Edits to a minibinder against a VRR-NUC domain containing protein

The target is a VRR-NUC domain containing protein.

Target sequence: MTLTIKKSFGKVASESMEQIMFVTWMRKTHPSFRIFHIPNGGTRDIRTAARLKTEGVSAGVPDLFIPALALWIEMKRANGGVVSPEQESWIEYLRGYGYVVDVCNGCNRAIEAVQKRMLDVAQEEV

Starting binder: SLEALMAWYPDFKKESGKAFLKALKEEAGEEVTEEDIKEYIKEFDDAAKDFLKNQLAQFKAAQ

Here is the predicted structure of the unmutated complex.
Amino acid sequence: MTLTIKKSFGKVASESMEQIMFVTWMRKTHPSFRIFHIPNGGTRDIRTAARLKTEGVSAGVPDLFIPALALWIEMKRANGGVVSPEQESWIEYLRGYGYVVDVCNGCNRAIEAVQKRMLDVAQEEV
Amino acid sequence: SLEALMAWYPDFKKESGKAFLKALKEEAGEEVTEEDIKEYIKEFDDAAKDFLKNQLAQFKAAQ
């Protein structure tokens, strides 16, 4: 039991580390850009999961959104992570409406995605 | 600039680390041992080092 919980928690913690580092970077470097988290991950008991699903939580929605850049980010641990069918479905849907969706293995990849979007948005306004 | 990155990094690491430890304590409850927490702090320190290494590499590549 404890070993199983520790293994599962370690995967969540690794992904959370990258996400926290990225959000911290955004807030320090680009404080005028709002960023928020869609809490679809983490360990939950079955009652909490059922209630949140009824309240509108949807499997596969990307982790983070930055409205000013129309940018969704799906954060993965630096050395892995699998895009689930639900995630693929959401990515395709969002891209169909003109959003940019990047799957980022680690904080550095997410930073690159933001930097690219900032350049692209700047050129679109010309 | 490189000077700005090196001046900025200690605060970034400190803020990120405090946020991570807070989140870990709030989610872990009593089932995570003190030894587990030390292991996660080490993993965070390694991730922060990798972050800095990659940022420095980007400045070098842009020259």

Every structure and binding outcome described here is a computational prediction, and none is a measurement.

Round 1 makes D50->E and Q58->K, which the prediction treats as a large loss for binding. In the binder's second helix, D50 grazes target N108 and Q58 hydrogen-bonds to target E112. Lysine could in principle pair with that glutamate, but the variant has no reliable placement on the target, and the two edits cannot be judged separately. The starting binder remains the best design so far.

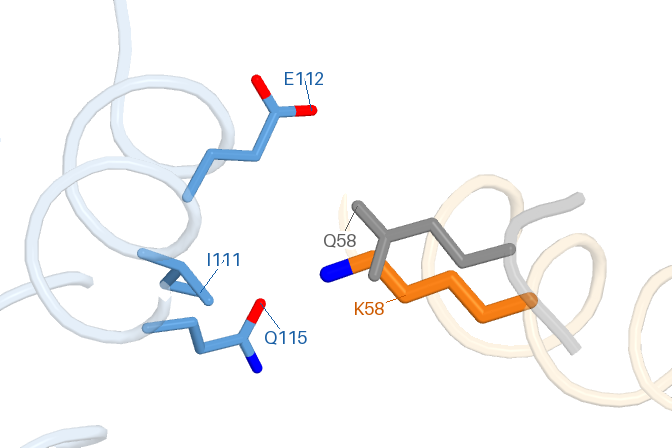
Q58->K is shown with the old side chain in gray, the new one in orange, and target I111, E112 and Q115 in blue. In every panel, a dashed line is a polar contact in that particular model; the discussion ignores those that don't recur across predictions.

Round 2 combines W8->F, L24->S and F51->N, and the computed verdict is a large loss. In the first helix, W8 lies against target W25 and K28, and L24 against target F9. In the second, F51 covers target M21, C107 and I111. Replacing two hydrophobic side chains with small polar ones may explain why no convincing complex forms, although no edit is tested alone. All three are dropped.

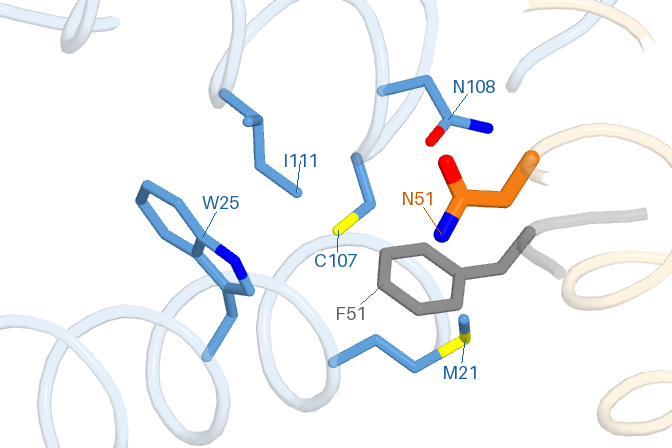
F51->N, overlaid on the earlier pose, is shown with target M21, C107 and I111.

Round 3 pairs E43->D with F51->Y, and in short, predicted binding is far worse. Aspartate shortens a second-helix side chain that rests on target M17. Tyrosine adds a hydroxyl where binder F51 meets a largely nonpolar patch, and burying it there could be costly. The model finds no dependable binding mode, and neither edit is kept.

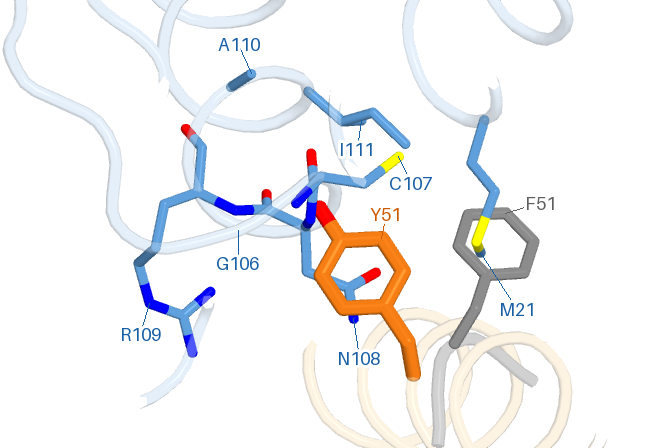
F51->Y, overlaid on the earlier pose, is shown with target M21, C107, N108 and I111.

When round 4 applies F12->W, F20->W and E31->D, binding is expected to weaken sharply. In the first helix, F12 fits against target M21, T24, W25 and K28, and F20 against target A13, M17 and I20. The loop residue E31 only brushes target I5. The larger rings may crowd sites that phenylalanine already fills, but the variant's position is too uncertain to confirm this. It is discarded.

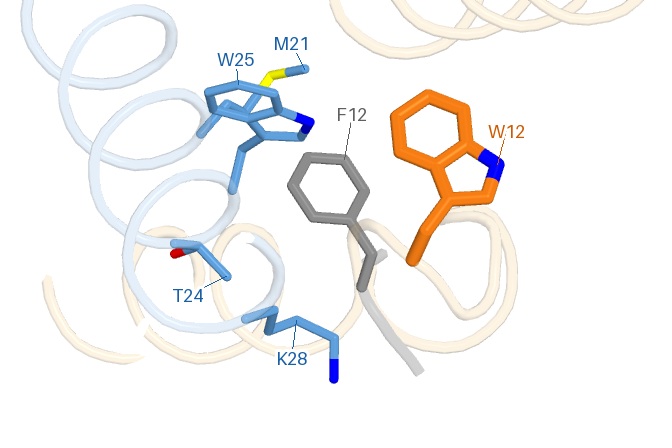
F12->W, overlaid on the earlier pose, is shown with target M21, T24, W25 and K28.

Round 5 makes E27->L alone, which the model reads as a large loss for binding. E27 ends the binder's first helix and has only marginal contact with target F9. Leucine would seem a reasonable neighbor for an aromatic ring, so the contacts do not explain why this variant lacks a credible pose. The starting binder is retained.

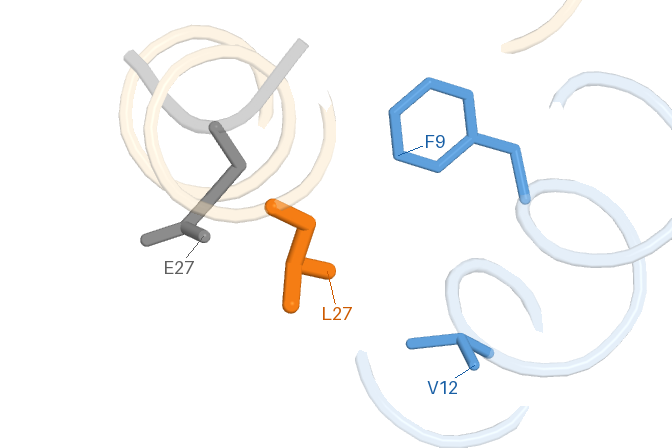
E27->L is shown with target F9 and V12.

For E43->L and Q55->E in round 6, the predicted result is a large loss. In the second helix, E43 lies on target M17 and Q55 hydrogen-bonds to target N108. The edits move a negative charge along the helix and remove an amide that can donate hydrogen bonds. Either change could underlie the poorly defined complex, and both are rejected.

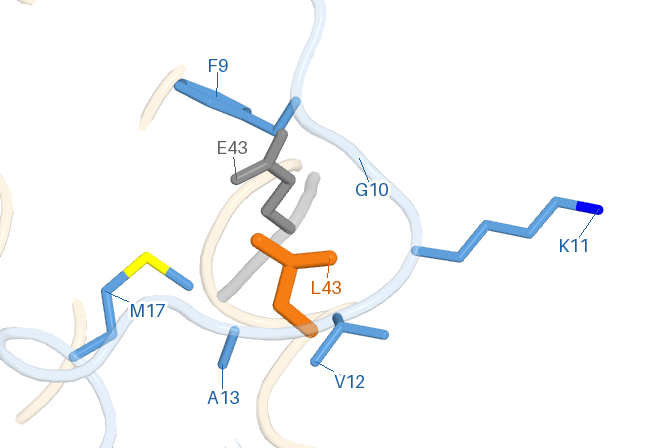
E43->L is shown with target G10, A13 and M17.

Round 7 introduces E31->F, D36->Y and N54->L, and the computed outlook is much weaker binding. E31 is a loop residue at the fringe of the interface, near target I5. In the second helix, D36 forms a salt bridge with target K6, and N54 rests against target N108. Tyrosine cannot preserve that charge pair, but without a trustworthy pose its share of the loss is unknown. None of the edits carries forward.

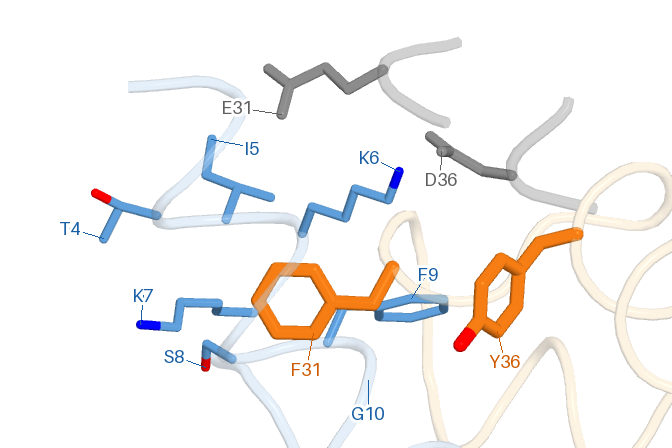
D36->Y and E31->F, overlaid on the earlier pose, are shown with target I5, K6 and F9.

With S16->Y and E31->V in round 8, the hold on the target is predicted to weaken greatly. S16 sits in the first helix against target M21, where a tyrosine may be too bulky. Valine removes a loop charge near target I5. The variant does not settle into a clear position and is set aside.

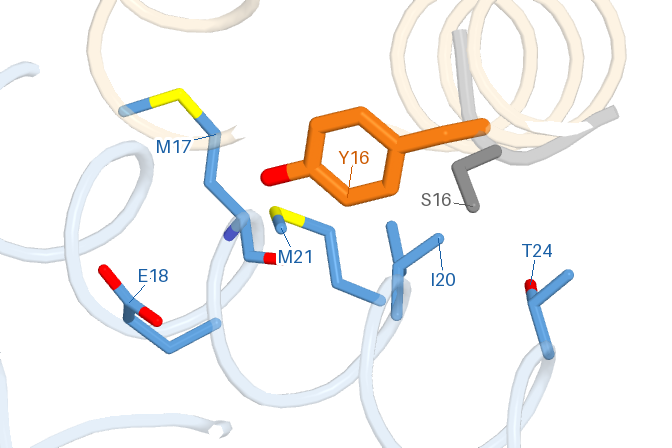
S16->Y, overlaid on the earlier pose, is shown with target M17, I20, M21 and T24.

Round 9 makes E15->Y and Q58->R, which together amount to a large predicted loss for binding. Tyrosine removes the first helix's salt bridge to target K28, while arginine replaces the glutamine bonded to target E112. No reliable complex results. As in round 1, a positive charge at binder position 58 accompanies a loss without being isolated as its cause. Both edits are dropped.

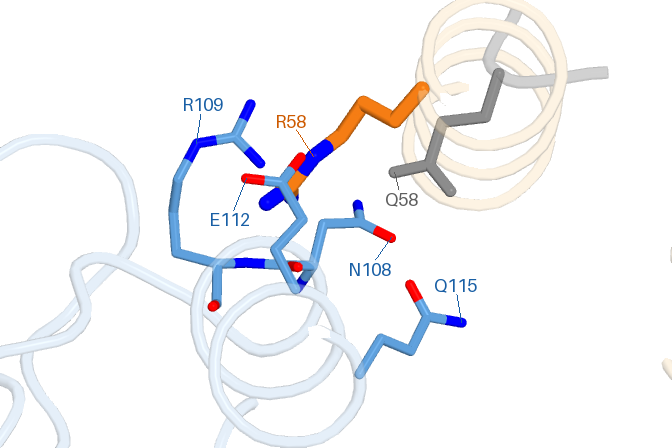
Q58->R, overlaid on the earlier pose, is shown with target N108, E112 and Q115.

In round 10, the computed verdict on E27->K, E39->K and F44->V is a large loss. Binder E27 and E39 lightly touch target F9 and K6 respectively, while F44, in the second helix, covers target M17 and M21. A lysine near target K6 could be repelled, and valine could leave the methionines poorly covered. The docking is too uncertain to distinguish these possibilities, and the variant is rejected.

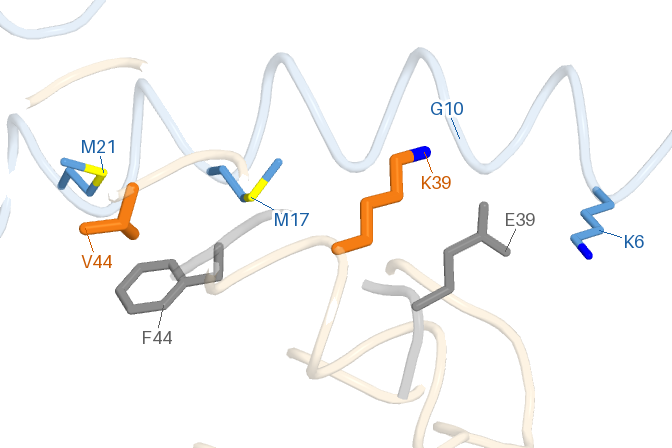
F44->V and E39->K, overlaid on the earlier pose, are shown with target K6, M17 and M21.

Round 11 combines A19->K and E31->P, and the prediction, in brief, is much poorer binding. A19, in the first helix, only skims target I20, as the loop's E31 does target I5. Such slight contacts do not explain the absence of a stable placement, although proline could alter the loop's shape. Neither edit is kept.

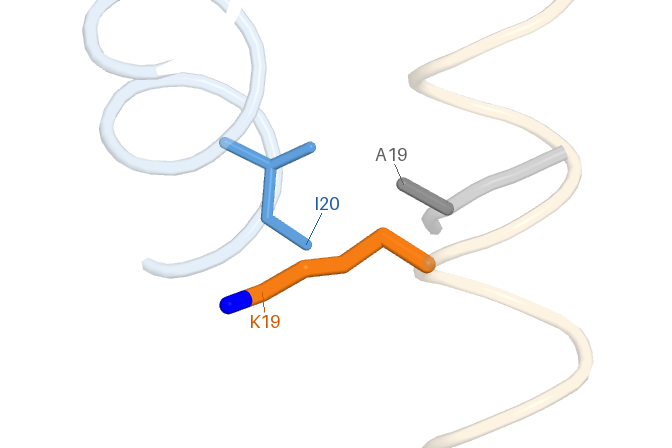
A19->K, overlaid on the earlier pose, is shown with target I20.

When round 12 applies A23->D alone, binding is expected to fall steeply. A23 lies in the first helix, just within reach of target I20. Aspartate favors helices less than alanine does and holds its charge close to the backbone, which may be why the model cannot place this variant with confidence. The edit is discarded.

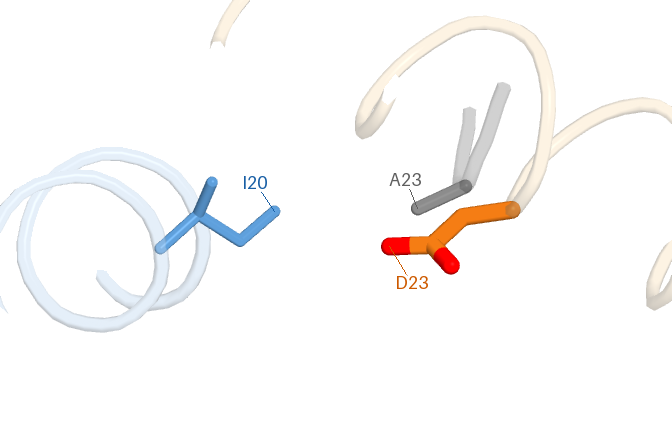
A23->D, overlaid on the earlier pose, is shown with target I20.

Round 13 makes F20->L, a large loss for binding by the model's account. F20 spreads from the first helix across target A13, M17 and I20. Leucine is also hydrophobic, yet no convincing pose remains. With tryptophan also part of a loss in round 4, the site appears to suit the size and shape of phenylalanine. The starting binder is still the best design so far.

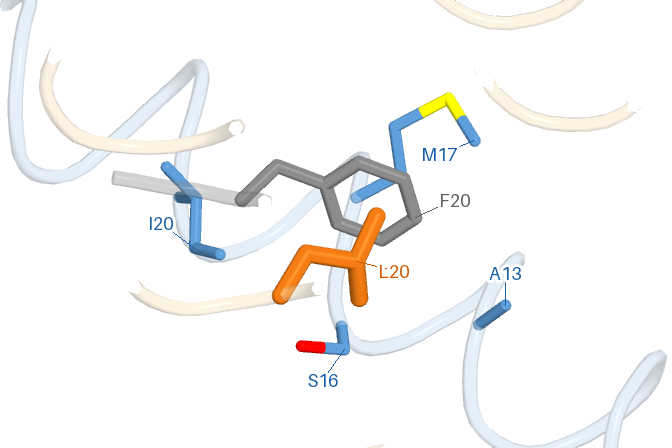
F20->L is shown with target A13, M17 and I20.

For N54->F in round 14, the predicted result is a gain in binding. In the second helix, asparagine contacts only target N108, whereas phenylalanine also reaches target I111 and E112. Binder Q58 gains a hydrogen bond to target Q115. The ring probably helps by extending the hydrophobic cover beside binder F51. Leucine at this position was part of a loss in round 7, but other edits obscured its effect. This variant becomes the best design so far.

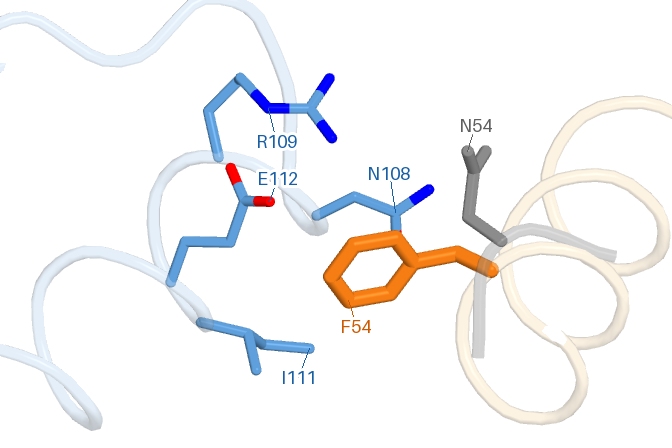
N54->F is shown with target N108, I111 and E112.

Round 15 adds F44->W, and the computed outlook is far worse binding. The phenylalanine lies over target M17 and M21, and with tryptophan the complex is no longer well defined. Together with the valine variant of round 10, this suggests a closely fitted site with little tolerance for a change in size. The round 14 design stands.

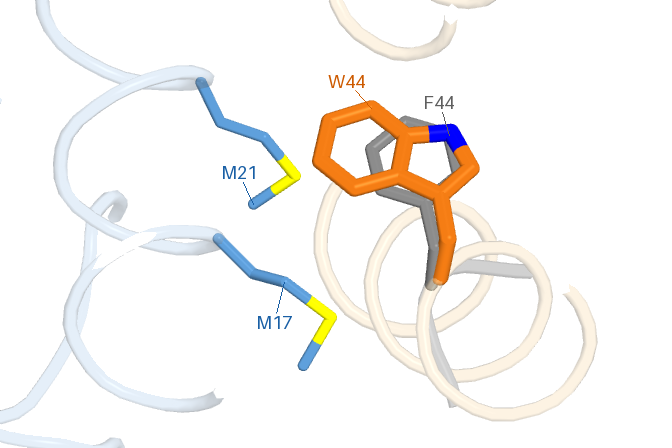
F44->W, overlaid on the earlier pose, is shown with target M17 and M21.

When round 16 applies S16->A and Y40->E, binding is predicted to strengthen. Alanine keeps the first helix's contact with target M21 and adds T24, plausibly because a small, nonpolar, helix-favoring residue suits this space. In the second helix, Y40 lay against target F9, G10 and A13, while glutamate retains only F9. Binder E27 now leans on target F9, and binder E43 contacts and hydrogen-bonds to target S14. However, binder D36 loses its salt bridge to target K6, and binder F51 leaves target C107. Neither edit can be credited alone, and both enter the best design so far.

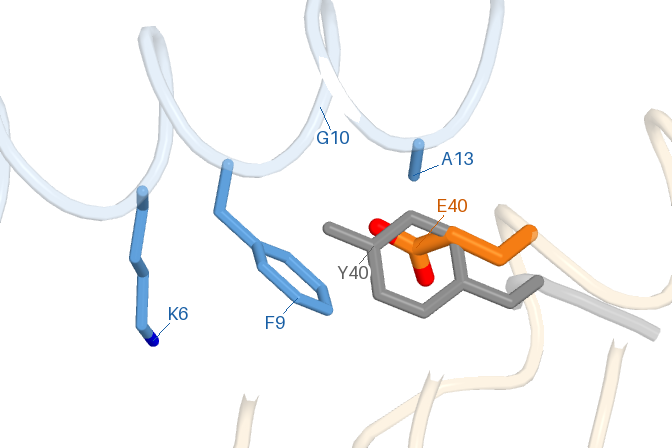
Y40->E is shown with target K6, F9, G10 and A13.

Round 17 makes A28->W and E43->T, which the prediction treats as a loss for binding. In the loop, A28 contacts target F9, whereas tryptophan lies along target I5, K6 and K7 and hydrogen-bonds to the I5 backbone. Threonine keeps target M17 and adds S8 and A13, but gives up the hydrogen bond to S14. Binder F51 regains target C107, yet binder L24 and E27 lose target F9, and binder A47 loses target M17. The new contacts apparently do not compensate for the old ones, so the round 16 design is retained.

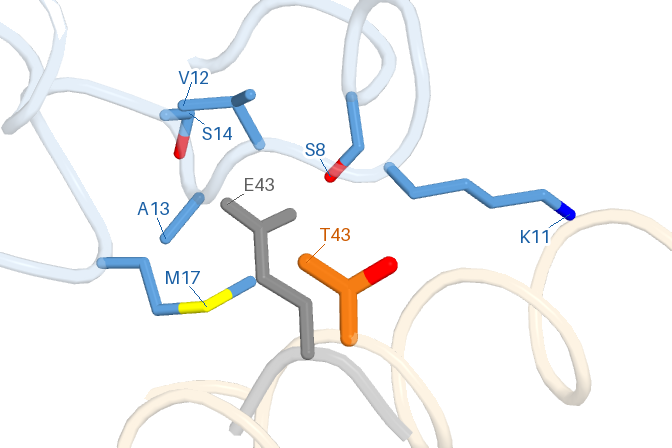
E43->T is shown with target S8, A13, S14 and M17.

In round 18, the computed verdict on W8->F, A23->E and E27->L, all in the first helix, is a gain. F8 preserves the tryptophan's contacts with target W25 and K28. E23 lies against target I20, which alanine only grazed, perhaps because its longer chain can pack while holding the charge away. L27 extends the contact with target F9 to V12 and A13, a nonpolar patch suited to leucine. Binder V32 and E40 pick up target F9 and A13 respectively, and binder D36 recovers its salt bridge to target K6. Binder A28 loses target F9, and binder E43 no longer packs against target S14. The edits are kept as a group, with no individual credit. Since E27->L alone was a large predicted loss in round 5, its effect appears to depend on the surrounding sequence.

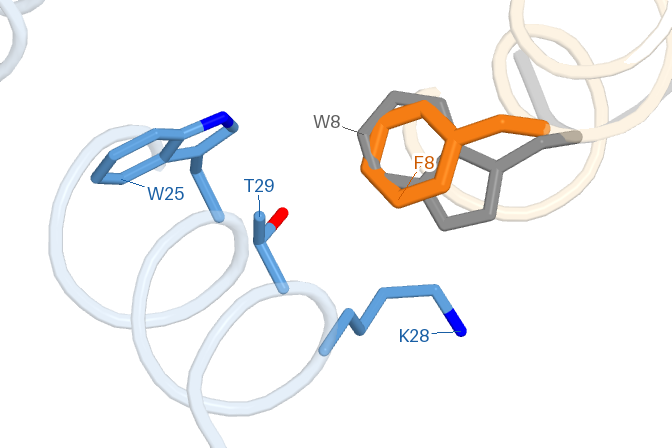
W8->F is shown with target W25, K28 and T29.

The round 18 design is the best overall. It carries W8->F, S16->A, A23->E, E27->L, Y40->E and N54->F, has a confidently modeled interface, and is predicted to bind far better than the starting binder.

Final binder: SLEALMAFYPDFKKEAGKAFLKELKELAGEEVTEEDIKEEIKEFDDAAKDFLKFQLAQFKAAQ

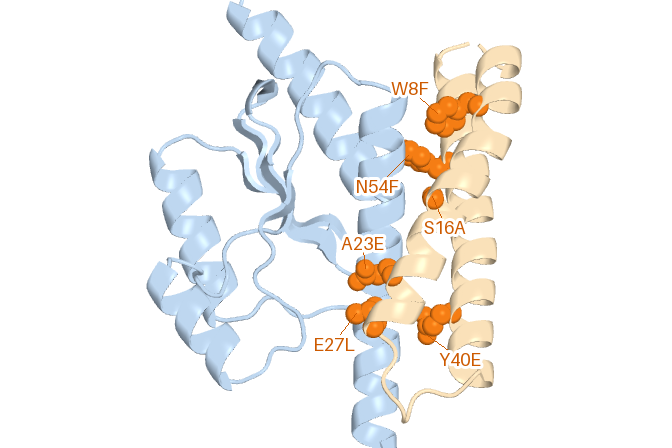
The final complex is shown with the target in pale blue, the binder in pale orange, and side chains that differ from the start as orange spheres.

The predictions favor a closely fitted hydrophobic face against the target's helices. Binder F8 and F12 cover the region around target W25, F20 and F44 meet target M17 and its neighbors, and F51 and F54 cover target I111. Small alanines at binder positions 16 and 47 fit against target M21, while binder L24, L27 and V32 gather around target F9. Polar contacts border this face: binder D11 and E15 pair with target K28, binder D36 with target K6, binder E43 with target S14, and binder Q58 with target Q115.

The clearest single-edit evidence favors phenylalanine at binder positions 20, 44 and 54. It argues against leucine at 20, tryptophan at 44 and aspartate at 23. With less certainty, because the edits came in groups, the predictions also disfavor polar groups at 51, bulk at 16, positive charge at 58, replacement of E43, and changes that uncover target F9.